# Interface substitutions in a minibinder against a Paenibacillus FMN reductase

## The starting design and its site

The starting design is a 70-residue minibinder, with three helices and an acidic tail, modelled against an NADPH-dependent FMN reductase from Paenibacillus.

Target sequence: MSRIVFIIGSPKEGSRLFGLTDYLEERLAFAGYSVAIVSATELPAEELLRADFSHPAIQHAVELIEEADAIVIASPIYKATYSGALKTILDLIPQKGFEGKAVLPLFIGQSVMHLLAVDYALKSVVAALGGTRILGGVFSVDQWVSRLEDGGFKLTEKLKERLDEAFADLVAELGGYAPRRPTLMH

Starting binder sequence: HRMTRSEMLLELLKEQIEDTPPGTRRGKVLKMAADVVRRVLKILGSSADPTLFIIMLGMIIKYDDDDYDN

Predicted complex (target, then binder):
Amino acid sequence: MSRIVFIIGSPKEGSRLFGLTDYLEERLAFAGYSVAIVSATELPAEELLRADFSHPAIQHAVELIEEADAIVIASPIYKATYSGALKTILDLIPQKGFEGKAVLPLFIGQSVMHLLAVDYALKSVVAALGGTRILGGVFSVDQWVSRLEDGGFKLTEKLKERLDEAFADLVAELGGYAPRRPTLMH
Amino acid sequence: HRMTRSEMLLELLKEQIEDTPPGTRRGKVLKMAADVVRRVLKILGSSADPTLFIIMLGMIIKYDDDDYDN
Repeated sequence: MSRIVFIIGSPKEGSRLFGLTDYLEERLAFAGYSVAIVSATELPAEELLRADFSHPAIQHAVELIEEADAIVIASPIYKATYSGALKTILDLIPQKGFEGKAVLPLFIGQSVMHLLAVDYALKSVVAALGGTRILGGVFSVDQWVSRLEDGGFKLTEKLKERLDEAFADLVAELGGYAPRRPTLMH
Repeated sequence: HRMTRSEMLLELLKEQIEDTPPGTRRGKVLKMAADVVRRVLKILGSSADPTLFIIMLGMIIKYDDDDYDN
């Protein structure tokens, strides 16, 4: 069973970024993948900032990442690139930590014009970690993700289509078949 | 035919422009960005070095709003 780890670099709870990651996580879990979440909001902030590798929560996060077959890297766009919070997590990953893994990027910002800049920046870090299988991913903006009263999110139809394509690409990269639409659960 | 990353950027810029009120700072910046990407694609093709797009769009980014995700 393929293991997928989400590395979520939002420094804030309730971010619209979770609209993207929740959507994809649900699709992957329904398809039978093992999904785990490594989120900046759930890791000890001081230890992340100080790169304290000894903290048990950080060691557990690194173990999950090392055992994964695929990594979903998700971040808000701050200053034309991924967040500092994401980088604190990536800094803790051992050399070759992305070797042999598919990497699927998910980004959300205020403007799509940062797409190429963040692509370029992320590719450098993934390569330094030994990653060679970077998928196209999804680049969104806040205006395509609405917050619902119940704490969920509403995505535009075009954004959902791009997330469904990213899901299919990831499944194909892992050697599986998946329908583009979710199957009804019974 | 699969789109390159720069072609995808142009299509996403068009989509965001449609969803952005005209006359706003964001709308004006997006239109400038789309014009830059379109012209580079026309002159140099879809295989143009991504760093050229990044540099040229960098000249525009300072005019955009710099809000964090909520």

Binder helix 1 lays L9, L12 and L13 across a hydrophobic patch comprising target V112, M113, L116 and W144. Around them, binder R5 and E15 form salt bridges with target D119 and R162, respectively, and binder Q16 hydrogen-bonds to the backbone of target Q110 and V112. Helices 2 and 3 cover target M113 and the surface toward target Y120, while the tail reaches target Y78 and K79.

All structures and outcomes are computed rather than measured, with the effect of each change inferred from the predicted interface. Each candidate is compared with the parent sequence, meaning the best design so far, and substitutions always refer to the binder.

## The rim of the interface

Candidate A33L/N70L is a poorer predicted binder than the starting design and is set aside. Binder residue 33, in helix 2, still meets target M113, but residue 70 loses its backbone hydrogen bond to target R147. The pose shifts, and binder L9 and L13 leave target M113, possibly because the larger residue 33 crowds it.

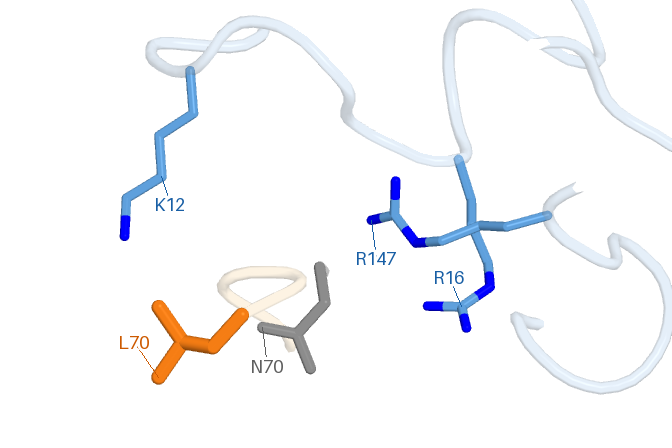
N70L is shown with target K12, R16 and R147, with the old side chain gray, the new one orange and target residues blue. Dashes in these pictures mark polar contacts in a single prediction; a bond that most other predictions lack is treated as absent in the text.

With S6I/D19S/Y68S, predicted binding is essentially unchanged, and the parent sequence stays. Binder residue 6 only grazes target L116 in either form. Binder S19 adds a hydrogen bond to target Q143, and binder S68 trades contact with target Y78 for a hydrogen bond to target D142. Lost helix 1 contacts with target M113 may offset these gains.

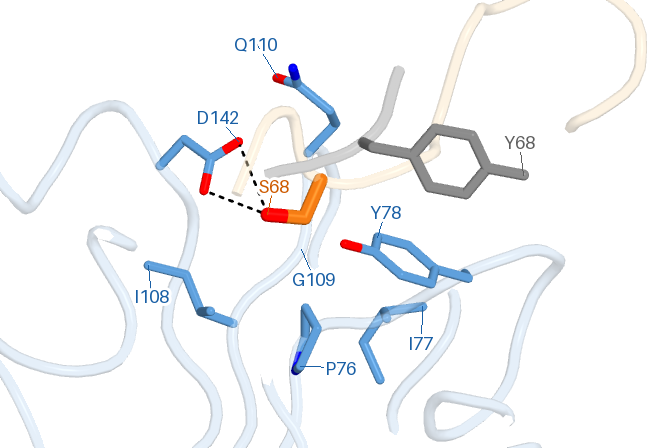
Y68S is shown among target residues including Y78, Q110 and D142.

M8L/D19T/T51R ranks better and becomes the parent sequence. Binder L8 reaches target L115, where methionine made no steady contact, and binder L9 joins it. Binder T19 and T20 each gain a hydrogen bond to target Q143, while residue 51 stays against target Y120. Broader hydrophobic coverage and the added bonds are both plausible causes, but no substitution is isolated.

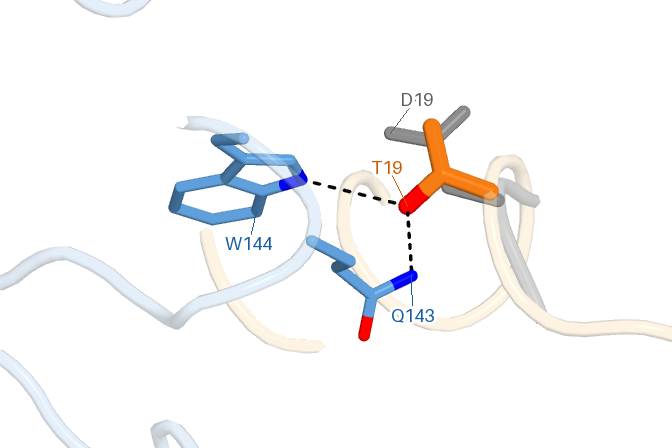
D19T is shown beside target Q143 and W144.

## Polar contacts of helix 1

Predicted binding is far weaker for L13Q/E15M/D66E, which is discarded. The complex cannot be modelled reliably, so the new contacts are unknown. In the parent sequence, binder L13 rests against target V112, binder E15 pairs with target R162, and binder D66 hydrogen-bonds to target H114. Making the first polar and the second uncharged could each be costly.

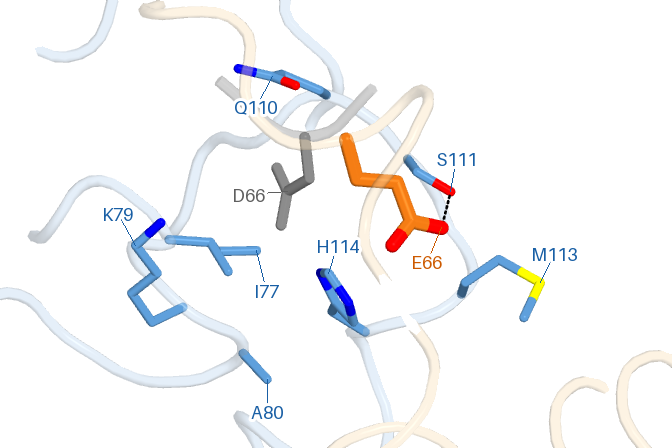
D66E is shown with target residues including K79, S111 and H114.

Q16E/L44F/I61S is predicted to be neutral and is not adopted. Binder E16 keeps the hydrogen bond to the target V112 backbone and gains one to target S111, suggesting that a polar side chain of similar shape can partly replace glutamine. Binder residue 44 has no steady target contact before or after, and serine at 61 loosens the contact with target H114.

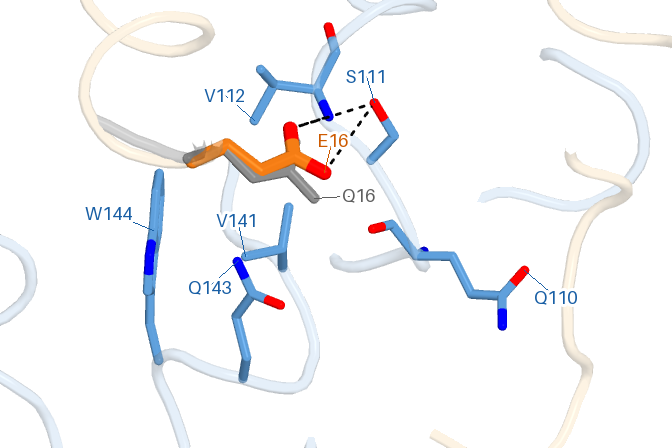
Q16E is shown with target residues including S111, V112 and Q143.

Candidate Q16L/R26M/N70S ranks far worse and is dropped, with no dependable placement on the target. In the parent sequence, binder Q16 and R26 both hydrogen-bond to the target Q110 backbone, and binder N70 bonds to target D142 and R147. Leucine and methionine side chains cannot donate hydrogen bonds, which may explain the result, although the substitutions cannot be separated.

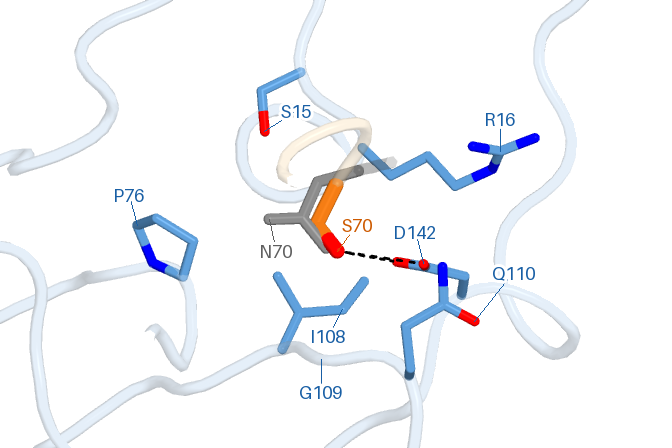
N70S is shown with target residues including S15, R16 and D142.

R5K/Y68D reduces predicted binding, so the parent sequence is retained. Binder K5 preserves the salt bridge to target D119 and the bond to the target G136 backbone, and binder D68 still meets target Y78. These direct contacts explain little. The cost may lie elsewhere, as binder L9 leaves target L115 and binder N70 loses its bond to target R147.

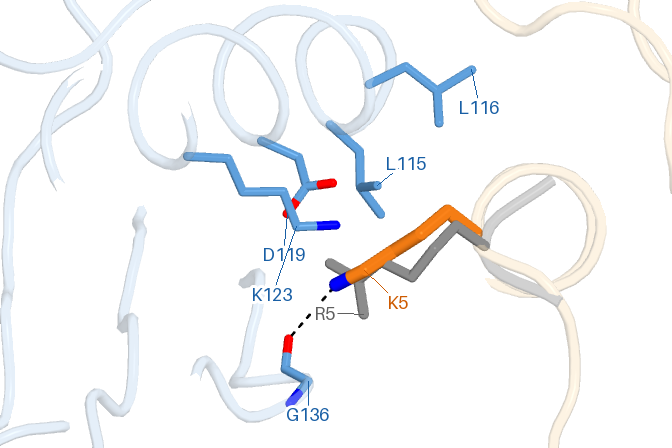
R5K is shown with target residues including L115, D119 and G136.

## The hydrophobic patch and its flanking salt bridges

Predicted binding is stronger with F53L/I61S, and both helix 3 substitutions are carried forward. Binder L53 lies against target L116 as phenylalanine did, while binder S61 only brushes target M113 and H114. In the tail, D67 gains contact with target Y78 and a hydrogen bond to the target K79 backbone. I61S also appears in an earlier neutral candidate, which hints at a role for F53L without establishing one.

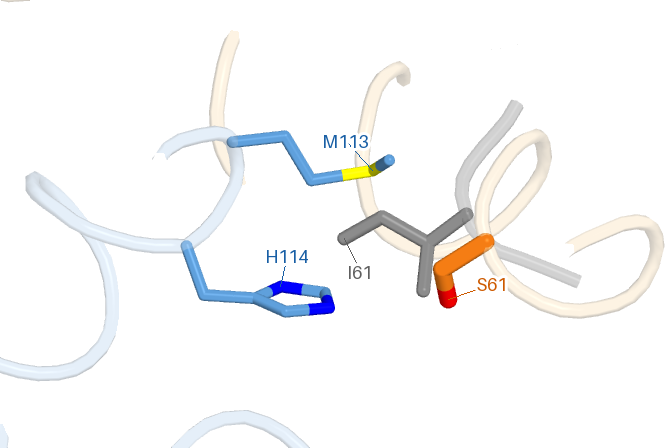
I61S is shown beside target M113 and H114.

L13M/E15K/L30P is a far poorer predicted binder and is not kept. No reliable arrangement emerges, so explanations rest on the parent sequence, where binder L13 covers target V112 and M113. Lysine at 15 would put a positive charge beside target K158 and R162, and proline at 30 could break helix 2, since it lacks a backbone amide hydrogen.

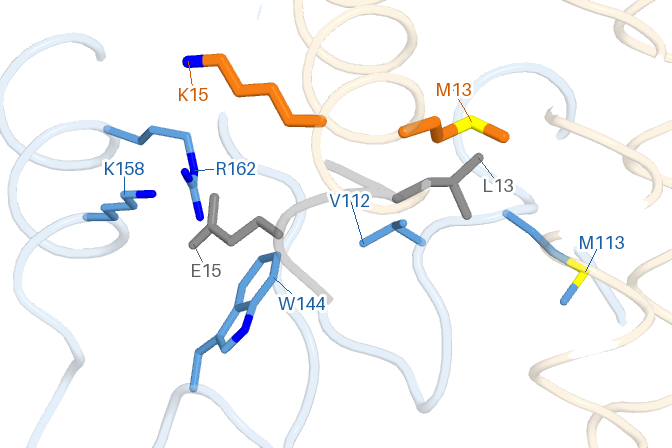
E15K and L13M are laid onto the earlier design's pose, with target V112, M113, W144, K158 and R162.

S6L/E15W/N70Q ranks worse and is set aside. Binder W15 spreads over target W144, K158, L159 and R162 but cannot form the salt bridge. Binder Q70 gives up the bonds to target D142 and R147, and residue 6 remains marginal. The added bulk apparently does not repay the lost polar interactions.

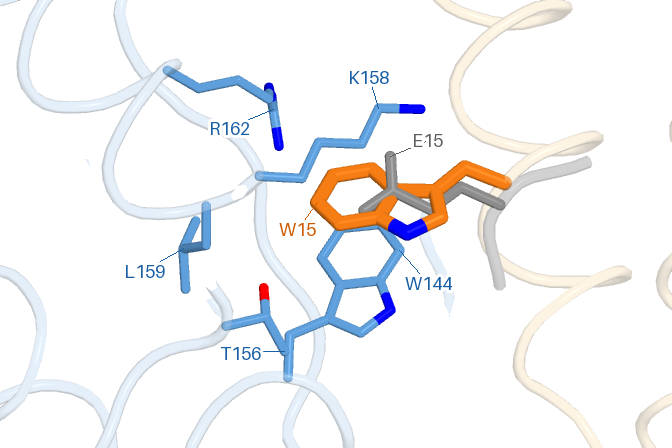
E15W is shown with target W144, T156, K158, L159 and R162.

The combination R5L/L9F/N70S is predicted to be strongly deleterious and is discarded. Binder L5 stays near target D119 but loses both the salt bridge and the bond to target G136. Binder F9 extends to target L115 as binder L8 leaves it, and binder S70 no longer bonds to target D142 or R147. Again, losing polar anchors may outweigh new nonpolar contact.

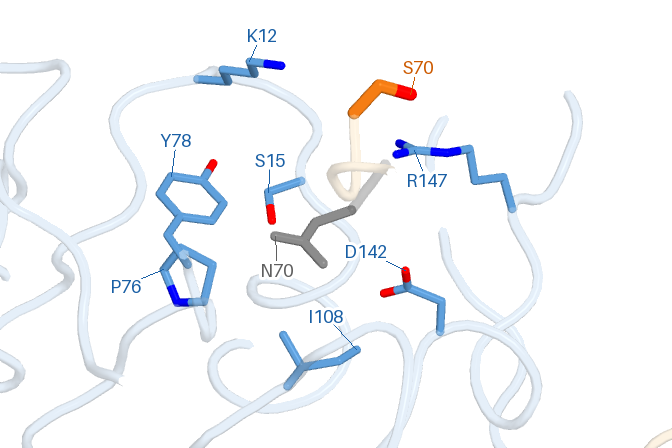
N70S is shown with target residues including K12, S15, D142 and R147.

## The acidic tail

D64E/Y68F/D69L ranks about the same as the parent sequence, which is retained. The longer binder E64 reaches target S111 and H114 with hydrogen bonds. Binder F68 keeps contact with target Y78 but not target K12 or K79, and binder L69 loses the backbone bonds to target R16 and Q110. The gains and losses may cancel.

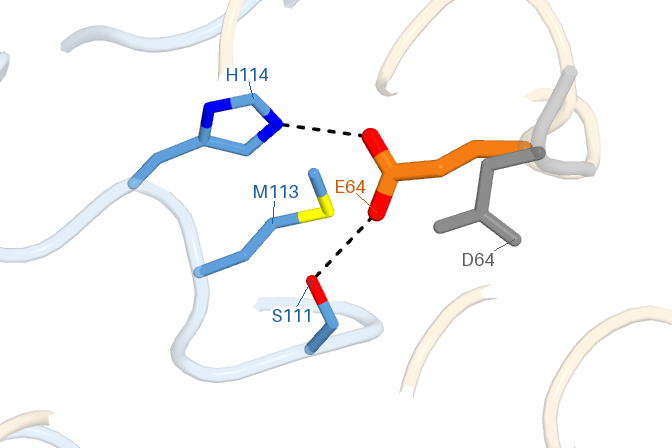
D64E is shown with target S111, M113 and H114.

## The middle of helix 1

For R5H/L12M/E15K, predicted binding is greatly reduced, and the candidate is dropped. Binder H5 makes a hydrogen bond to target D119 in place of the salt bridge, and binder K15 sits near the like-charged target R162. Binder M12 still covers target V112 and W144, so the loss of both salt bridges is the more likely explanation.

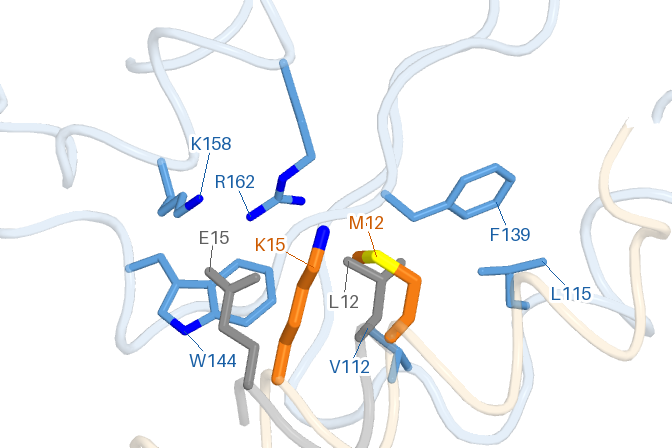
L12M and E15K are shown with target residues including V112, W144 and R162.

Candidate L12M/L13R/P50N ranks far worse and is not kept. Its position on the target is too uncertain to assign contacts. Arginine would bring a charge to where binder L13 meets the nonpolar target V112 and M113, a plausible penalty. Changes to binder L12, against target W144, and binder P50, against target L116 and Y120, could also contribute.

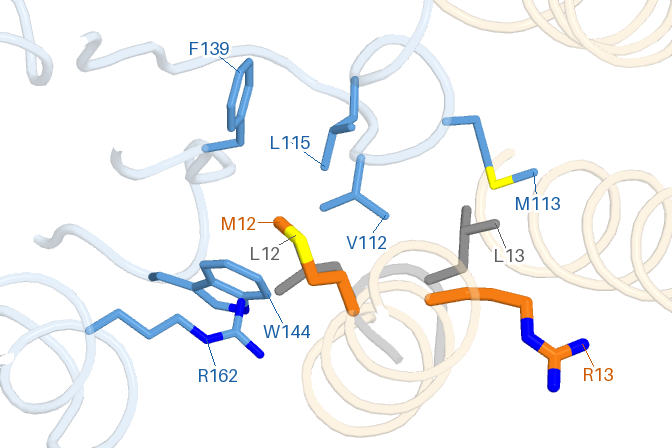
L12M and L13R are shown with target residues including V112, M113 and W144.

## Helix 3 and the surface around target Q110 and Q143

Predicted binding is weaker with L53M/L57A, so the parent sequence stays. Binder M53 remains against target L116, and binder A57 contacts target M113, which leucine only skimmed. These local contacts do not explain the decline, although binder D67 also loses its interactions with target Y78 and K79.

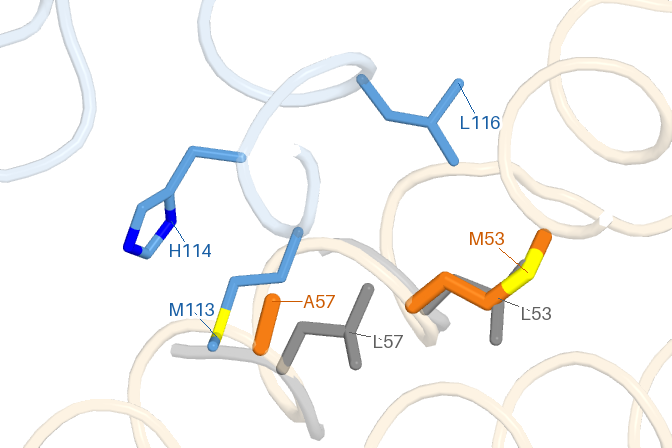
L53M and L57A are shown with target M113, H114 and L116.

T19D/D49H/P50R is predicted to be beneficial and becomes the parent sequence. Residue 19 reverts to aspartate, keeping its backbone bond to target Q143 and its bond to target W144. Binder H49 gains contact with target L116, whereas binder R50 leaves the surface that proline touched. Binder L53 now reaches target A117 as well, so helix 3 may sit more favorably, though no single substitution can be credited.

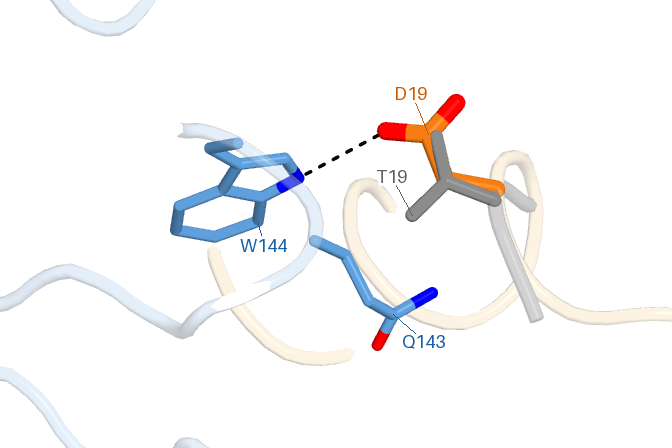
T19D is shown beside target Q143 and W144.

D67E/Y68S leaves predicted binding about unchanged and is not adopted. Binder residue 67 loses a glancing contact with target Q110, and serine at 68 gives up the tyrosine's contacts with target Y78 and K79. As with the earlier Y68S candidate, this suggests that the aromatic ring is dispensable.

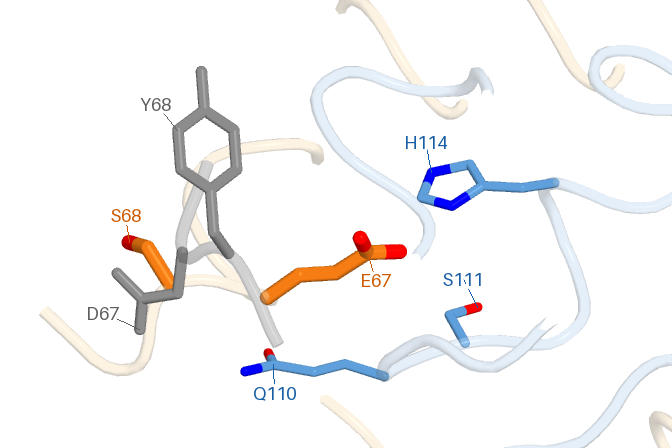
D67E and Y68S are shown with target Q110, S111 and H114, with the old binder laid onto the new pose.

Q16R/L52M is a far poorer predicted binder and is discarded. The new arginine lies against target V112, V141, Q143 and W144 but makes none of glutamine's hydrogen bonds, and binder D19 and T20 lose their bonds to target Q143. Binder M52 moves into fuller contact with target L116. The disrupted polar network is therefore the likelier cause.

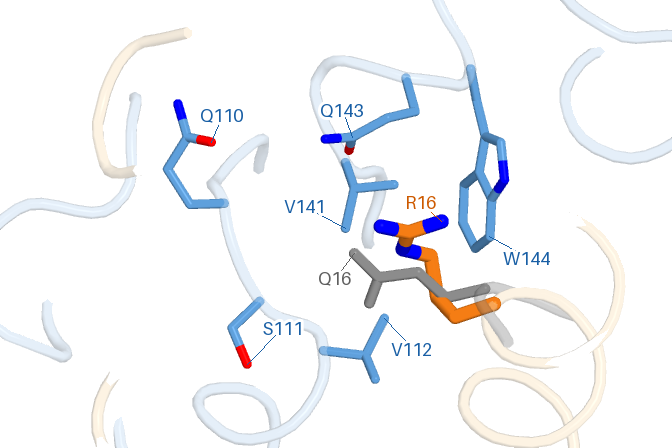
Q16R is shown with target residues including Q110, V112, Q143 and W144.

## The whole interface

The best design carries M8L/D49H/P50R/T51R/F53L/I61S. It ranks far better than the starting design, and its interface is predicted with confidence.

Final binder sequence: HRMTRSELLLELLKEQIEDTPPGTRRGKVLKMAADVVRRVLKILGSSAHRRLLIIMLGMISKYDDDDYDN

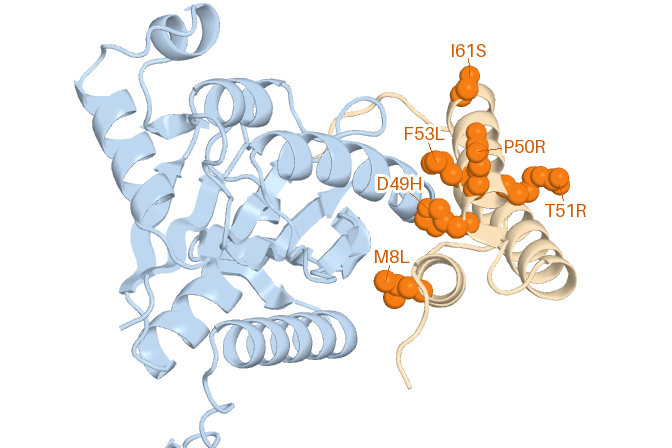
The final complex is shown with the target pale blue, the binder pale orange and the side chains that differ from the start as orange spheres.

The predictions favor a nonpolar center surrounded by matched polar groups, although each position's role is inferred from combined substitutions. Binder leucines 8, 9, 12 and 13 cover target V112, L115, L116 and W144. Helix 2 sets nonpolar side chains against target M113, and binder H49, L53 and L57 cover target L116, A117 and Y120.

Around this center, the favored binder residues are arginine at 5 for target D119, glutamate at 15 for target R162, and glutamine at 16 for the backbone of target Q110 and V112. Glutamate appears tolerated at 16, and aspartate, serine or threonine can serve at 19, beside target Q143 and W144. The tail accepts several changes between positions 64 and 69, but every candidate that replaces binder N70 ranks worse.

The predictions disfavor removing either helix 1 salt bridge, placing leucine or arginine at 16, or introducing proline within helix 2. They also disfavor every tested replacement of binder L13, whether polar, charged or nonpolar.